# Two helices against a greasy groove with charged edges

The site on this target poses a mixed chemical problem. Its middle is nonpolar, lined by phenylalanine, leucine, isoleucine and alanine side chains, while lysines and arginines crowd its edges and an aspartate sits at one end. A binder has to satisfy both kinds of surface at once. The target is an unannotated protein from Streptomyces sp. GC420, and the sequence shown may be only one of its domains. The binder is an 83-residue minibinder that meets it with two helices and the loops beside them.

Every structure here is a computer model and every binding effect a score-based prediction from such models; nothing was measured.

Target sequence: MLCIHIGSGTKTPQTSPDANDAVAATIIFCNSIASMTDYMLSGVLARYPRMKMMYAECQIGWIPYLLERIDDVWDTHRGWSHSQVLCPEPPSTYYHQSIYSCFFKDNVGVQLIDKIGQDKVMFETDYPHQDGTFPHSRRSAAEQFGHLEKNLIKKIARGNAISLFGLDLAP

Starting binder sequence: SDDDDDGYLSEDEIFEEFEEFAYEMAKELKKKIKKGEYSGKIYFALQYLYNMAMQFYYYDDDGDDKVLREFLEEVEELYELLQ

Structure prediction before any mutation:
Amino acid sequence: MLCIHIGSGTKTPQTSPDANDAVAATIIFCNSIASMTDYMLSGVLARYPRMKMMYAECQIGWIPYLLERIDDVWDTHRGWSHSQVLCPEPPSTYYHQSIYSCFFKDNVGVQLIDKIGQDKVMFETDYPHQDGTFPHSRRSAAEQFGHLEKNLIKKIARGNAISLFGLDLAP
Amino acid sequence: SDDDDDGYLSEDEIFEEFEEFAYEMAKELKKKIKKGEYSGKIYFALQYLYNMAMQFYYYDDDGDDKVLREFLEEVEELYELLQ
């Protein structure tokens, strides 16, 4: 099992040296997009189909568009990219086979959860802020996914993590 | 509430599911570590649990909750055993 955190790059994305500090904080998840794209196209998940990957702190709302885009590129540009030599199936196949993700604040992702995969997502707590403030996780959870059916809420809150980590617990 | 069978959970019940999961997970992981049954999955499960324990303790602004502090210390000890 491989775990990828949002800050696990050697370099934080920037638009310019003088950019507003909030720019980097906003686009740091782009490292996760790049990582997931690379793993889906590399053929590693075809060679190791039992490998599971978890993207921690990366949010989930971007995944449906990435899956649509990567499959289109994989097919449409196959002639010059040689995409199908290393990656024998549509890359979204490997997402559905092996990739799992966490979110702590992603209303768009919750609306798109059927496209992401109901068994692919886990709610997690946000990290403490440097100024000692914490997000309101109790209220935030209810606001984001409290409207969902009970069994889906339980998957997001516990069942998917139990299954992914192989814990001997009731879902 | 434990009597909600209409397919709906209240705000408190949603977070209670998550909080109860954290306590159950700590008990299960402690049992696996004591038996010497550990893997990369157990290490990542402990990282996930540690973040929950941190959030529960520091998120509760009504003071130093002894139960939550002791839980966080227990999880920290488990995490250190795998270092």

In the starting model, the binder's helix 1 ran along target residues 137 to 169, and helix 2 lay across the strand residues near Cys3 and Phe123. Each mutant below was compared with the parent, meaning the highest-ranked design up to that point.

## The inner face of helix 1

The first mutant combined I14H + F21Q. Both binder residues sat on the inner face of helix 1. Ile14 touched the target's Ala142, Phe145, Gly146 and Ile153, while Phe21 lay against Arg158, Ala161, Ile162, Leu167 and Leu169. The mutant ranked far lower, and the starting design remained the parent. The model was too uncertain for its new contacts to be read. Both substitutions put a polar side chain among mostly nonpolar neighbors, a plausible cause, but the pair cannot be separated.

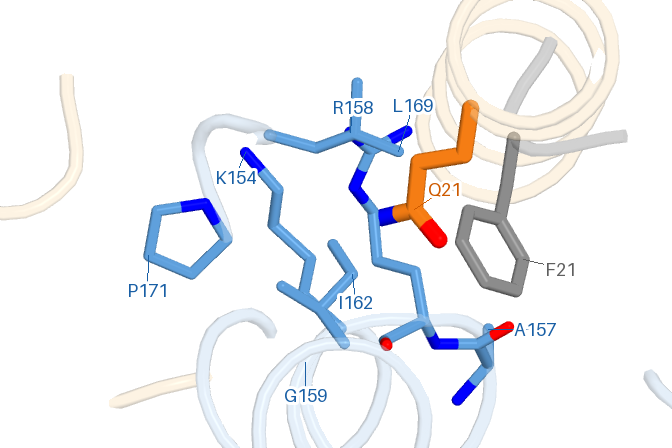
Close-up of F21Q near target residues Arg158, Ile162 and Leu169, with the old side chain in gray, the new one in orange and the target's residues in blue. Dashes in these pictures mark polar contacts in a single prediction; the discussion ignores those that don't recur across predictions.

## The entry loop and the ends of both helices

L9M + E17V came next. Leu9, in the loop before helix 1, packed against target Lys150 and Ile153; Glu17, on helix 1, formed a salt bridge with Lys154. This mutant was predicted to bind better and became the parent. Met9 kept both of its predecessor's contacts, added Lys154, and formed a backbone-to-backbone hydrogen bond with Gly146. Val17 gave up the salt bridge and rested on Arg158 instead. The longer methionine may have helped by reaching more of the surface, though the two changes were not tested apart.

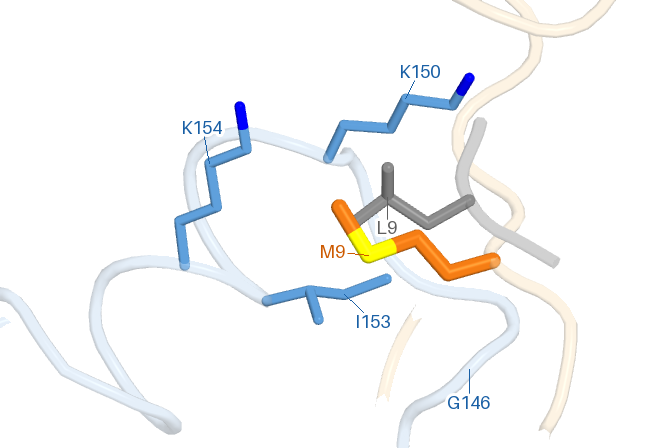
Close-up of L9M near target residues Gly146, Lys150, Ile153 and Lys154.

The third mutant carried E11D + Q55M. Glu11, near the start of helix 1, now lay against target Arg138 and Arg139. Gln55, toward the end of helix 2, touched Thr125 and Ser137 and hydrogen-bonded to Ser137. Predicted affinity rose, so these substitutions were also carried forward. Asp11 shifted to Ala142. Met55 lost the hydrogen bond to Ser137 but spread over Phe123, Thr125, Ser137 and Arg138, and its backbone hydrogen-bonded to Arg138. A nonpolar side chain probably suits Phe123 better than glutamine does, although E11D may have contributed.

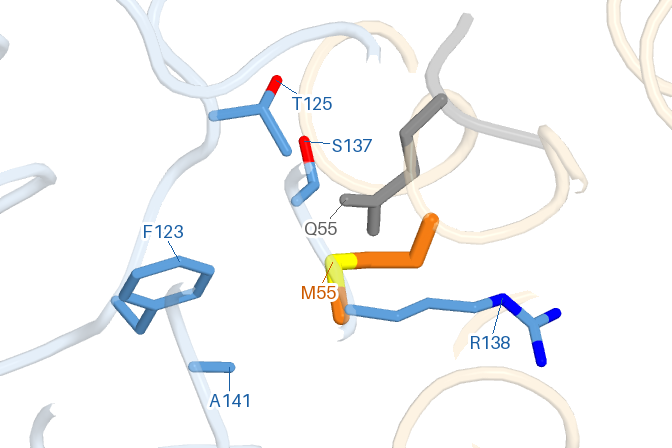
Close-up of Q55M near target residues Phe123, Thr125, Ser137 and Arg138.

F15Y + F56Y added a hydroxyl group to each helix. Phe15 packed on the target's Arg138, and Phe56 only came near that same arginine. The mutant ranked lower, and the parent stayed in place. Tyr15 and Tyr56 kept much the same positions against Arg138, while elsewhere Phe21 lost Leu167 and Met54 lost Thr125. Neither new hydroxyl found a hydrogen-bonding partner on the target, which may be why the change brought no benefit.

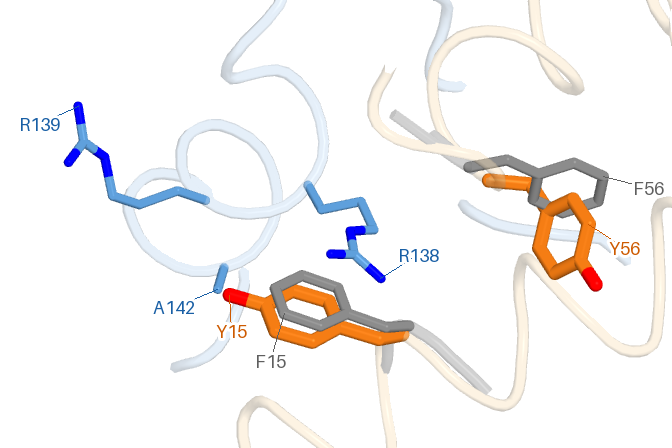
Close-up of F15Y and F56Y near target residues Arg138, Arg139 and Ala142.

## The Asp168 end, helix 2 and the Lys150 side

E28M + N51A altered one residue on each helix. Glu28 packed on target Leu167, Asp168 and Leu169, and its side chain hydrogen-bonded to the backbone of Asp168 despite the like charge nearby. Asn51 was richly bonded: its backbone to Thr125, and its side chain to Thr125 and to the backbone of Thr125 and Asp126. Predicted affinity fell sharply, and the parent was unchanged. Met28 held on to the two leucines only, and Ala51 kept just the backbone bond. Neither new side chain can replace the lost hydrogen bonds, a likely reason for the drop, but the share of each is unknown.

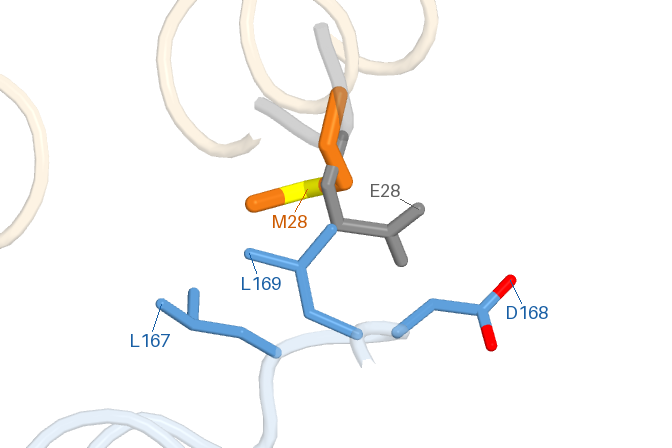
Close-up of E28M near target residues Leu167, Asp168 and Leu169.

Both methionines gained earlier were replaced in M9Q + M55W. Met9 touched Lys150 and Ile153 on the target; Met55 covered Phe123, Thr125, Ser137 and Arg138. The mutant ranked level with the parent, which was kept. Gln9 made no lasting contact, and Trp55 retained Thr125, Ser137 and Arg138 but lost Phe123 and the backbone hydrogen bond. Ile14 meanwhile gained Ala141, Ala142 and Gly146, which may have offset those losses.

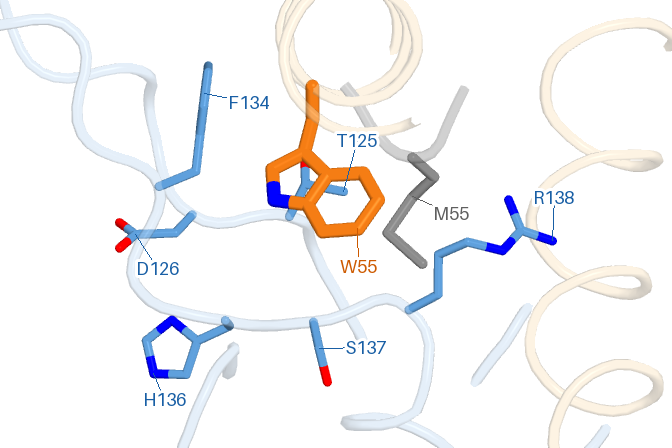
Close-up of M55W, with the old binder laid onto the new pose, near target residues Thr125, Phe134, Ser137 and Arg138.

D5N + G7P changed the entry loop, where both residues met the target's Lys150: Asp5 through a salt bridge, Gly7 through a backbone-to-backbone hydrogen bond. Predicted binding hardly moved, and the parent was retained. Asn5, being uncharged, lost the salt bridge and scarcely reached the lysine, but Pro7 preserved the backbone bond. That remaining link may explain why so little changed.

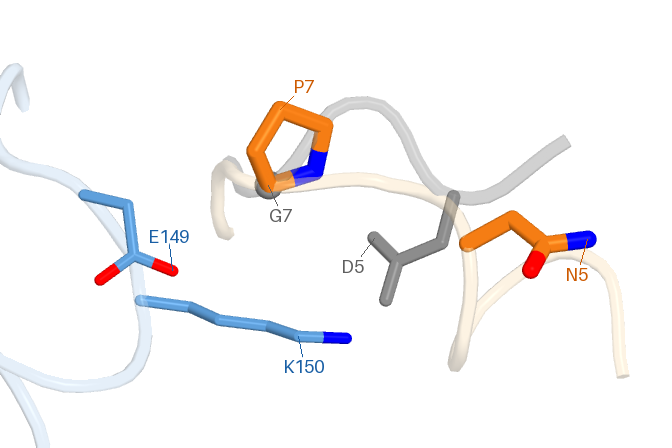
Close-up of D5N and G7P near target residues Glu149 and Lys150.

## Phe18, Tyr48 and the center of the groove

In M9R + F18S, the loop methionine on target Lys150 and Ile153 was changed together with Phe18, which reached from the middle of helix 1 to Phe123, Phe145 and Ala157. The mutant was predicted to bind far worse, leaving the parent as it was. Arg9 found no stable contact, and Ser18 only grazed Ala157. Serine is too small and polar to replace a phenylalanine among nonpolar residues, so it is a reasonable suspect, though the pair leaves the matter open.

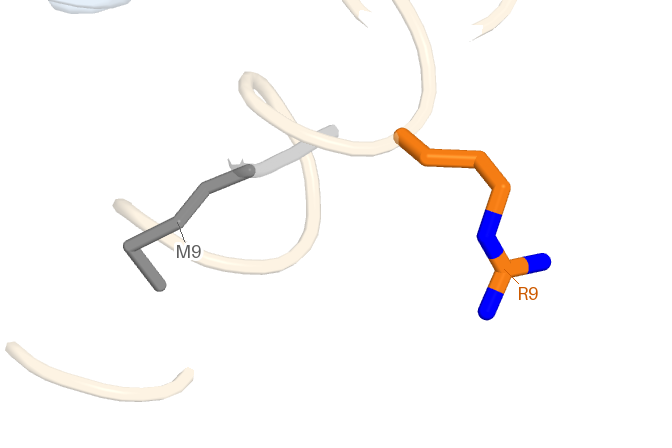
Close-up of M9R, with the old binder laid onto the new pose and no target residue close enough to be drawn.

M9F + Y48I paired the same loop position with the middle of helix 2. Tyr48 packed on the target's Met122, Ala161 and Phe165, and its side chain hydrogen-bonded to the backbone of Phe123. This mutant, too, ranked far lower and was not carried forward. Phe9 kept Lys150 and Ile153 and added Lys154, whereas Ile48 retained only Phe165. Isoleucine cannot make the tyrosine's hydrogen bond, and that loss probably weighed more than the gain in the loop.

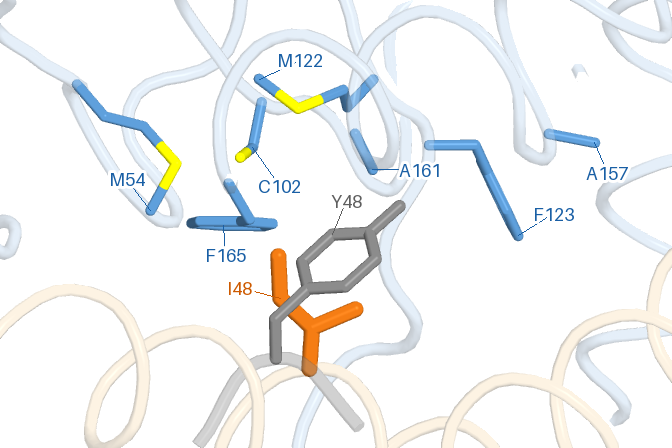
Close-up of Y48I near target residues Met122, Phe123, Ala161 and Phe165.

F18V + E28K returned to two positions on helix 1: Phe18, against Phe123, Phe145 and Ala157, and Glu28, at Leu167, Asp168 and Leu169. Predicted affinity dropped by a large margin, and the parent stood. Lys28 kept the hydrogen bond to the backbone of Asp168 and gained a salt bridge with that residue, though it lost Leu167. Val18 was left with a faint contact to Ala157. The smaller valine probably left the phenylalanine's space underfilled, and the improved charge match did not make up for it.

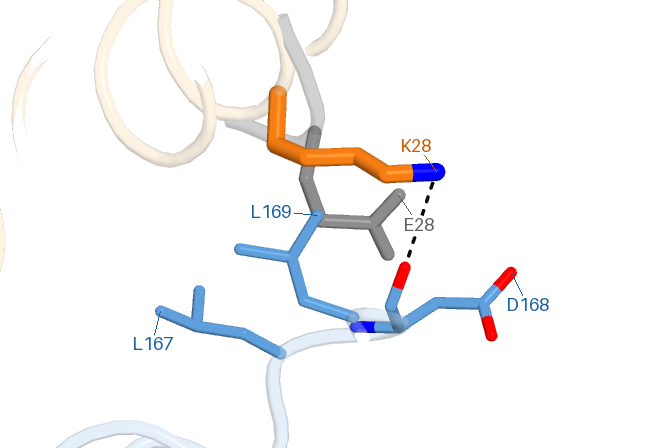
Close-up of E28K near target residues Leu167, Asp168 and Leu169.

## Arg138 and the loop after helix 2

L29F + Y58R joined a helix 1 residue that merely approached target Leu167 with a loop residue, Tyr58, that packed on Arg138 and hydrogen-bonded to it. The mutant ranked about the same, so the parent was kept. Phe29 now packed on Leu167, while Arg58 stayed against Arg138 without the hydrogen bond. Like charges face each other there, a probable cost that the larger aromatic ring at position 29 may have balanced.

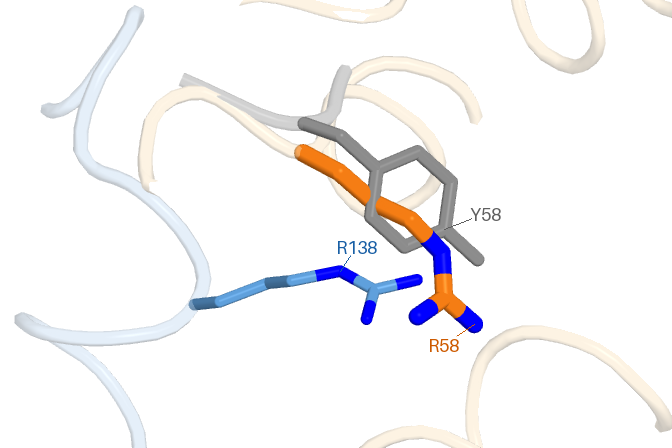
Close-up of Y58R near target residue Arg138.

F21Y + M55E changed the phenylalanine set against Arg158, Ala161, Ile162, Leu167 and Leu169, along with the methionine over Phe123, Thr125, Ser137 and Arg138. It was predicted to bind far worse and was dropped. No reliable arrangement emerged for either new side chain, so the contacts cannot explain the result. Adding polarity at two partly nonpolar contacts is one possible cause.

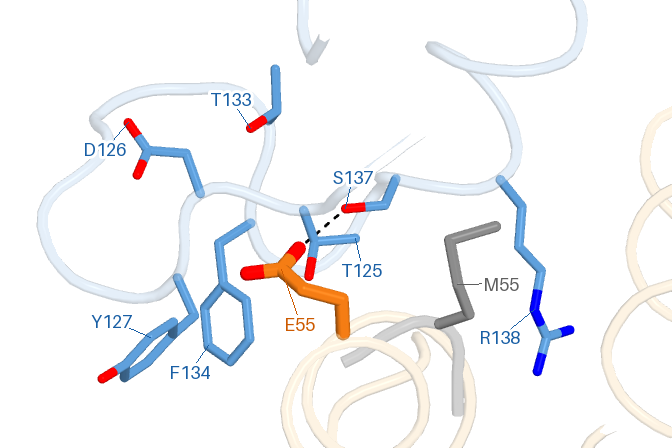
Close-up of M55E near target residues Thr125, Phe134, Ser137 and Arg138.

With F44Y + Y58D, Phe44 of helix 2, which packed on target Met1 and Cys3, changed along with the loop tyrosine bonded to Arg138. The mutant ranked higher and became the new parent. Tyr44 kept the same two contacts. Asp58 remained against Arg138 and formed a salt bridge with it; nearby, Tyr59 gained a backbone-to-backbone hydrogen bond with Pro135, and Asp60 a hydrogen bond to His136. Placing a negative charge beside the arginine is the likelier source of the gain, but F44Y was not tested alone.

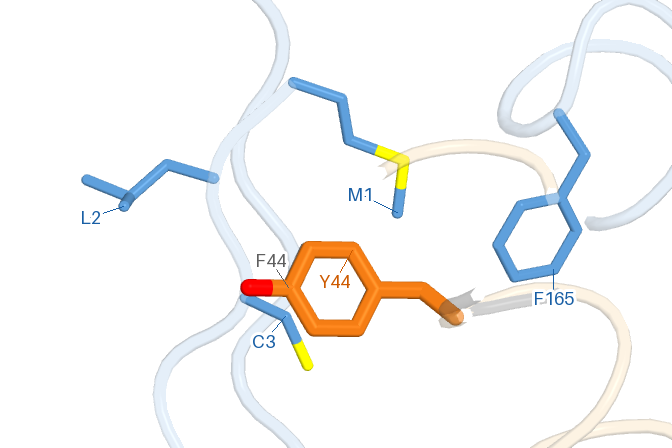
Close-up of F44Y near target residues Met1, Cys3 and Phe165.

## Both helices and their flanking loops

F18M + E24M placed two methionines on helix 1. Phe18 touched Phe123, Phe145 and Ala157, and Glu24 packed on the target's Leu169 while forming a salt bridge with Arg158. Predicted affinity fell, and the parent was kept. Met18 still filled much of the site, exchanging Phe145 for Ala141. Met24 kept Leu169 but, lacking a charge, lost Arg158, which may account for part of the decline.

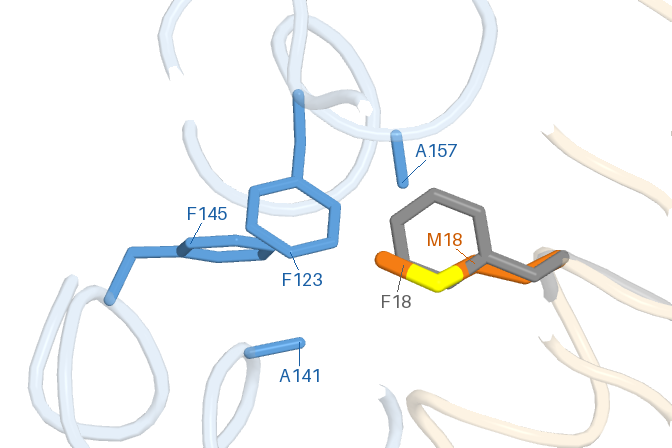
Close-up of F18M near target residues Phe123, Ala141, Phe145 and Ala157.

F21Q + D60W revisited Phe21 alongside Asp60, a loop residue with a hydrogen bond to His136 and a salt bridge to Arg139. The mutant ranked far lower, and the parent did not change. Gln21 hydrogen-bonded to the backbone of Ala157 and packed on Arg158, but lost Ala161, Ile162, Leu167 and Leu169. Trp60 hardly met Arg138 and made neither of the aspartate's bonds. Lost nonpolar contact and lost charge pairing both fit the result, and neither can be singled out.

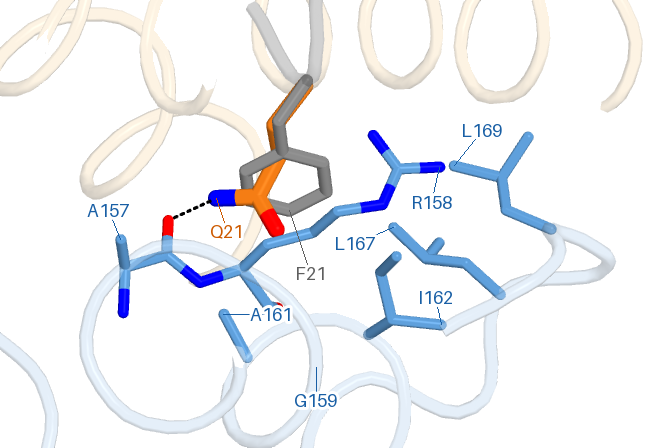
Close-up of F21Q near target residues Ala157, Arg158, Ile162, Leu167 and Leu169.

Y50R + M52Q changed helix 2 where Tyr50 packed on target Tyr127 and Met52 just approached Ala157. Predicted binding was essentially level, and the parent was retained. Arg50 sat loosely near Tyr127 and Pro128, while the side chain of Gln52 formed a hydrogen bond to the backbone of Phe123. That new bond may have compensated for the weaker packing at position 50.

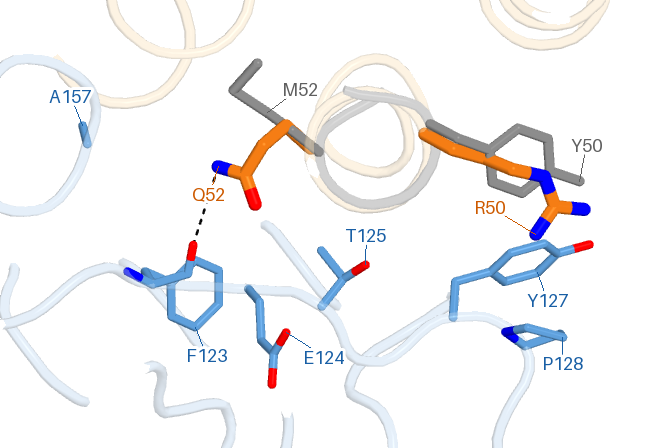
Close-up of Y50R and M52Q near target residues Phe123, Thr125, Tyr127 and Ala157.

G7P + S39T brought proline back to the entry loop, where Gly7 shared its backbone hydrogen bond with Lys150, and changed Ser39, in the loop between the helices, which had no steady contact with the target. The mutant ranked on a par with the parent and did not replace it. Pro7 again kept the backbone bond, and Thr39 was as detached as the serine. Asp5 lost its salt bridge with Lys150, without visible penalty in the ranking.

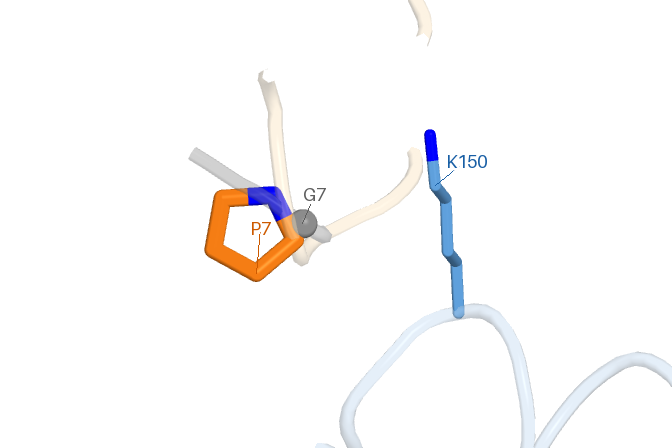
Close-up of G7P near target residue Lys150.

## The whole interface and what it asks for

The highest-ranked design was therefore the F44Y + Y58D mutant, which also carried L9M, E17V, E11D and Q55M. It ranked far above the starting design, and its modelled interface was confident.

Final binder sequence: SDDDDDGYMSDDEIFEVFEEFAYEMAKELKKKIKKGEYSGKIYYALQYLYNMAMMFYDYDDDGDDKVLREFLEEVEELYELLQ

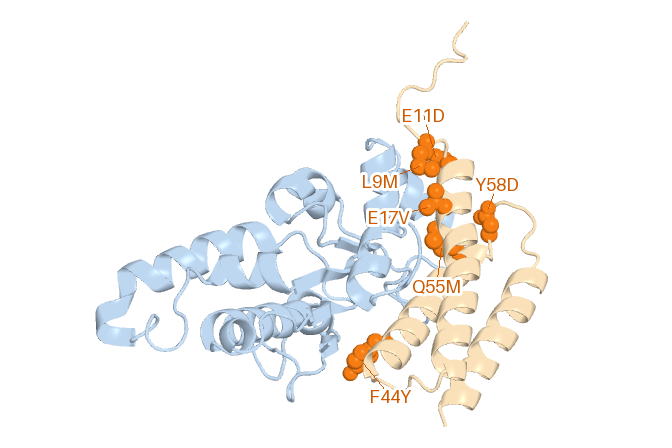
The whole final complex, with the target in pale blue, the binder in pale orange and the side chains that differ from the start shown as orange spheres.

The predictions favor large nonpolar side chains at the center of this site. Phe18 and Phe21 appear to carry much of the interface: every mutant that changed either one ranked lower, whether the replacement was smaller, more polar or merely tyrosine. Methionine at 18 came with a milder drop than serine or valine. Each of these changes had a partner, so the pattern is suggestive, not proven.

On helix 2, the predictions favor keeping Tyr48 and Asn51, which combine contact with side-chain hydrogen bonds to the target's backbone. Position 55 seems to want a sizable nonpolar residue: methionine arrived with a gain and tryptophan held level, while the glutamate mutant fell far.

At the edges, charge should match. Aspartate at 58 suits Arg138 better, by prediction, than arginine does, and Glu24 and Asp60 are worth keeping opposite Arg158 and Arg139. Not every salt bridge seems essential, since those of Glu17 and Asp5 disappeared without a predicted loss. Glu28 is best left alone for now, because both mutants that changed it also altered another important residue.

The entry loop looks more forgiving: proline at 7 was tolerated twice, and position 9 accepted methionine and, in one pairing, glutamine. The main things to avoid are small or polar replacements in the central groove, like charges facing the arginines, and added polar groups that have no partner on the target.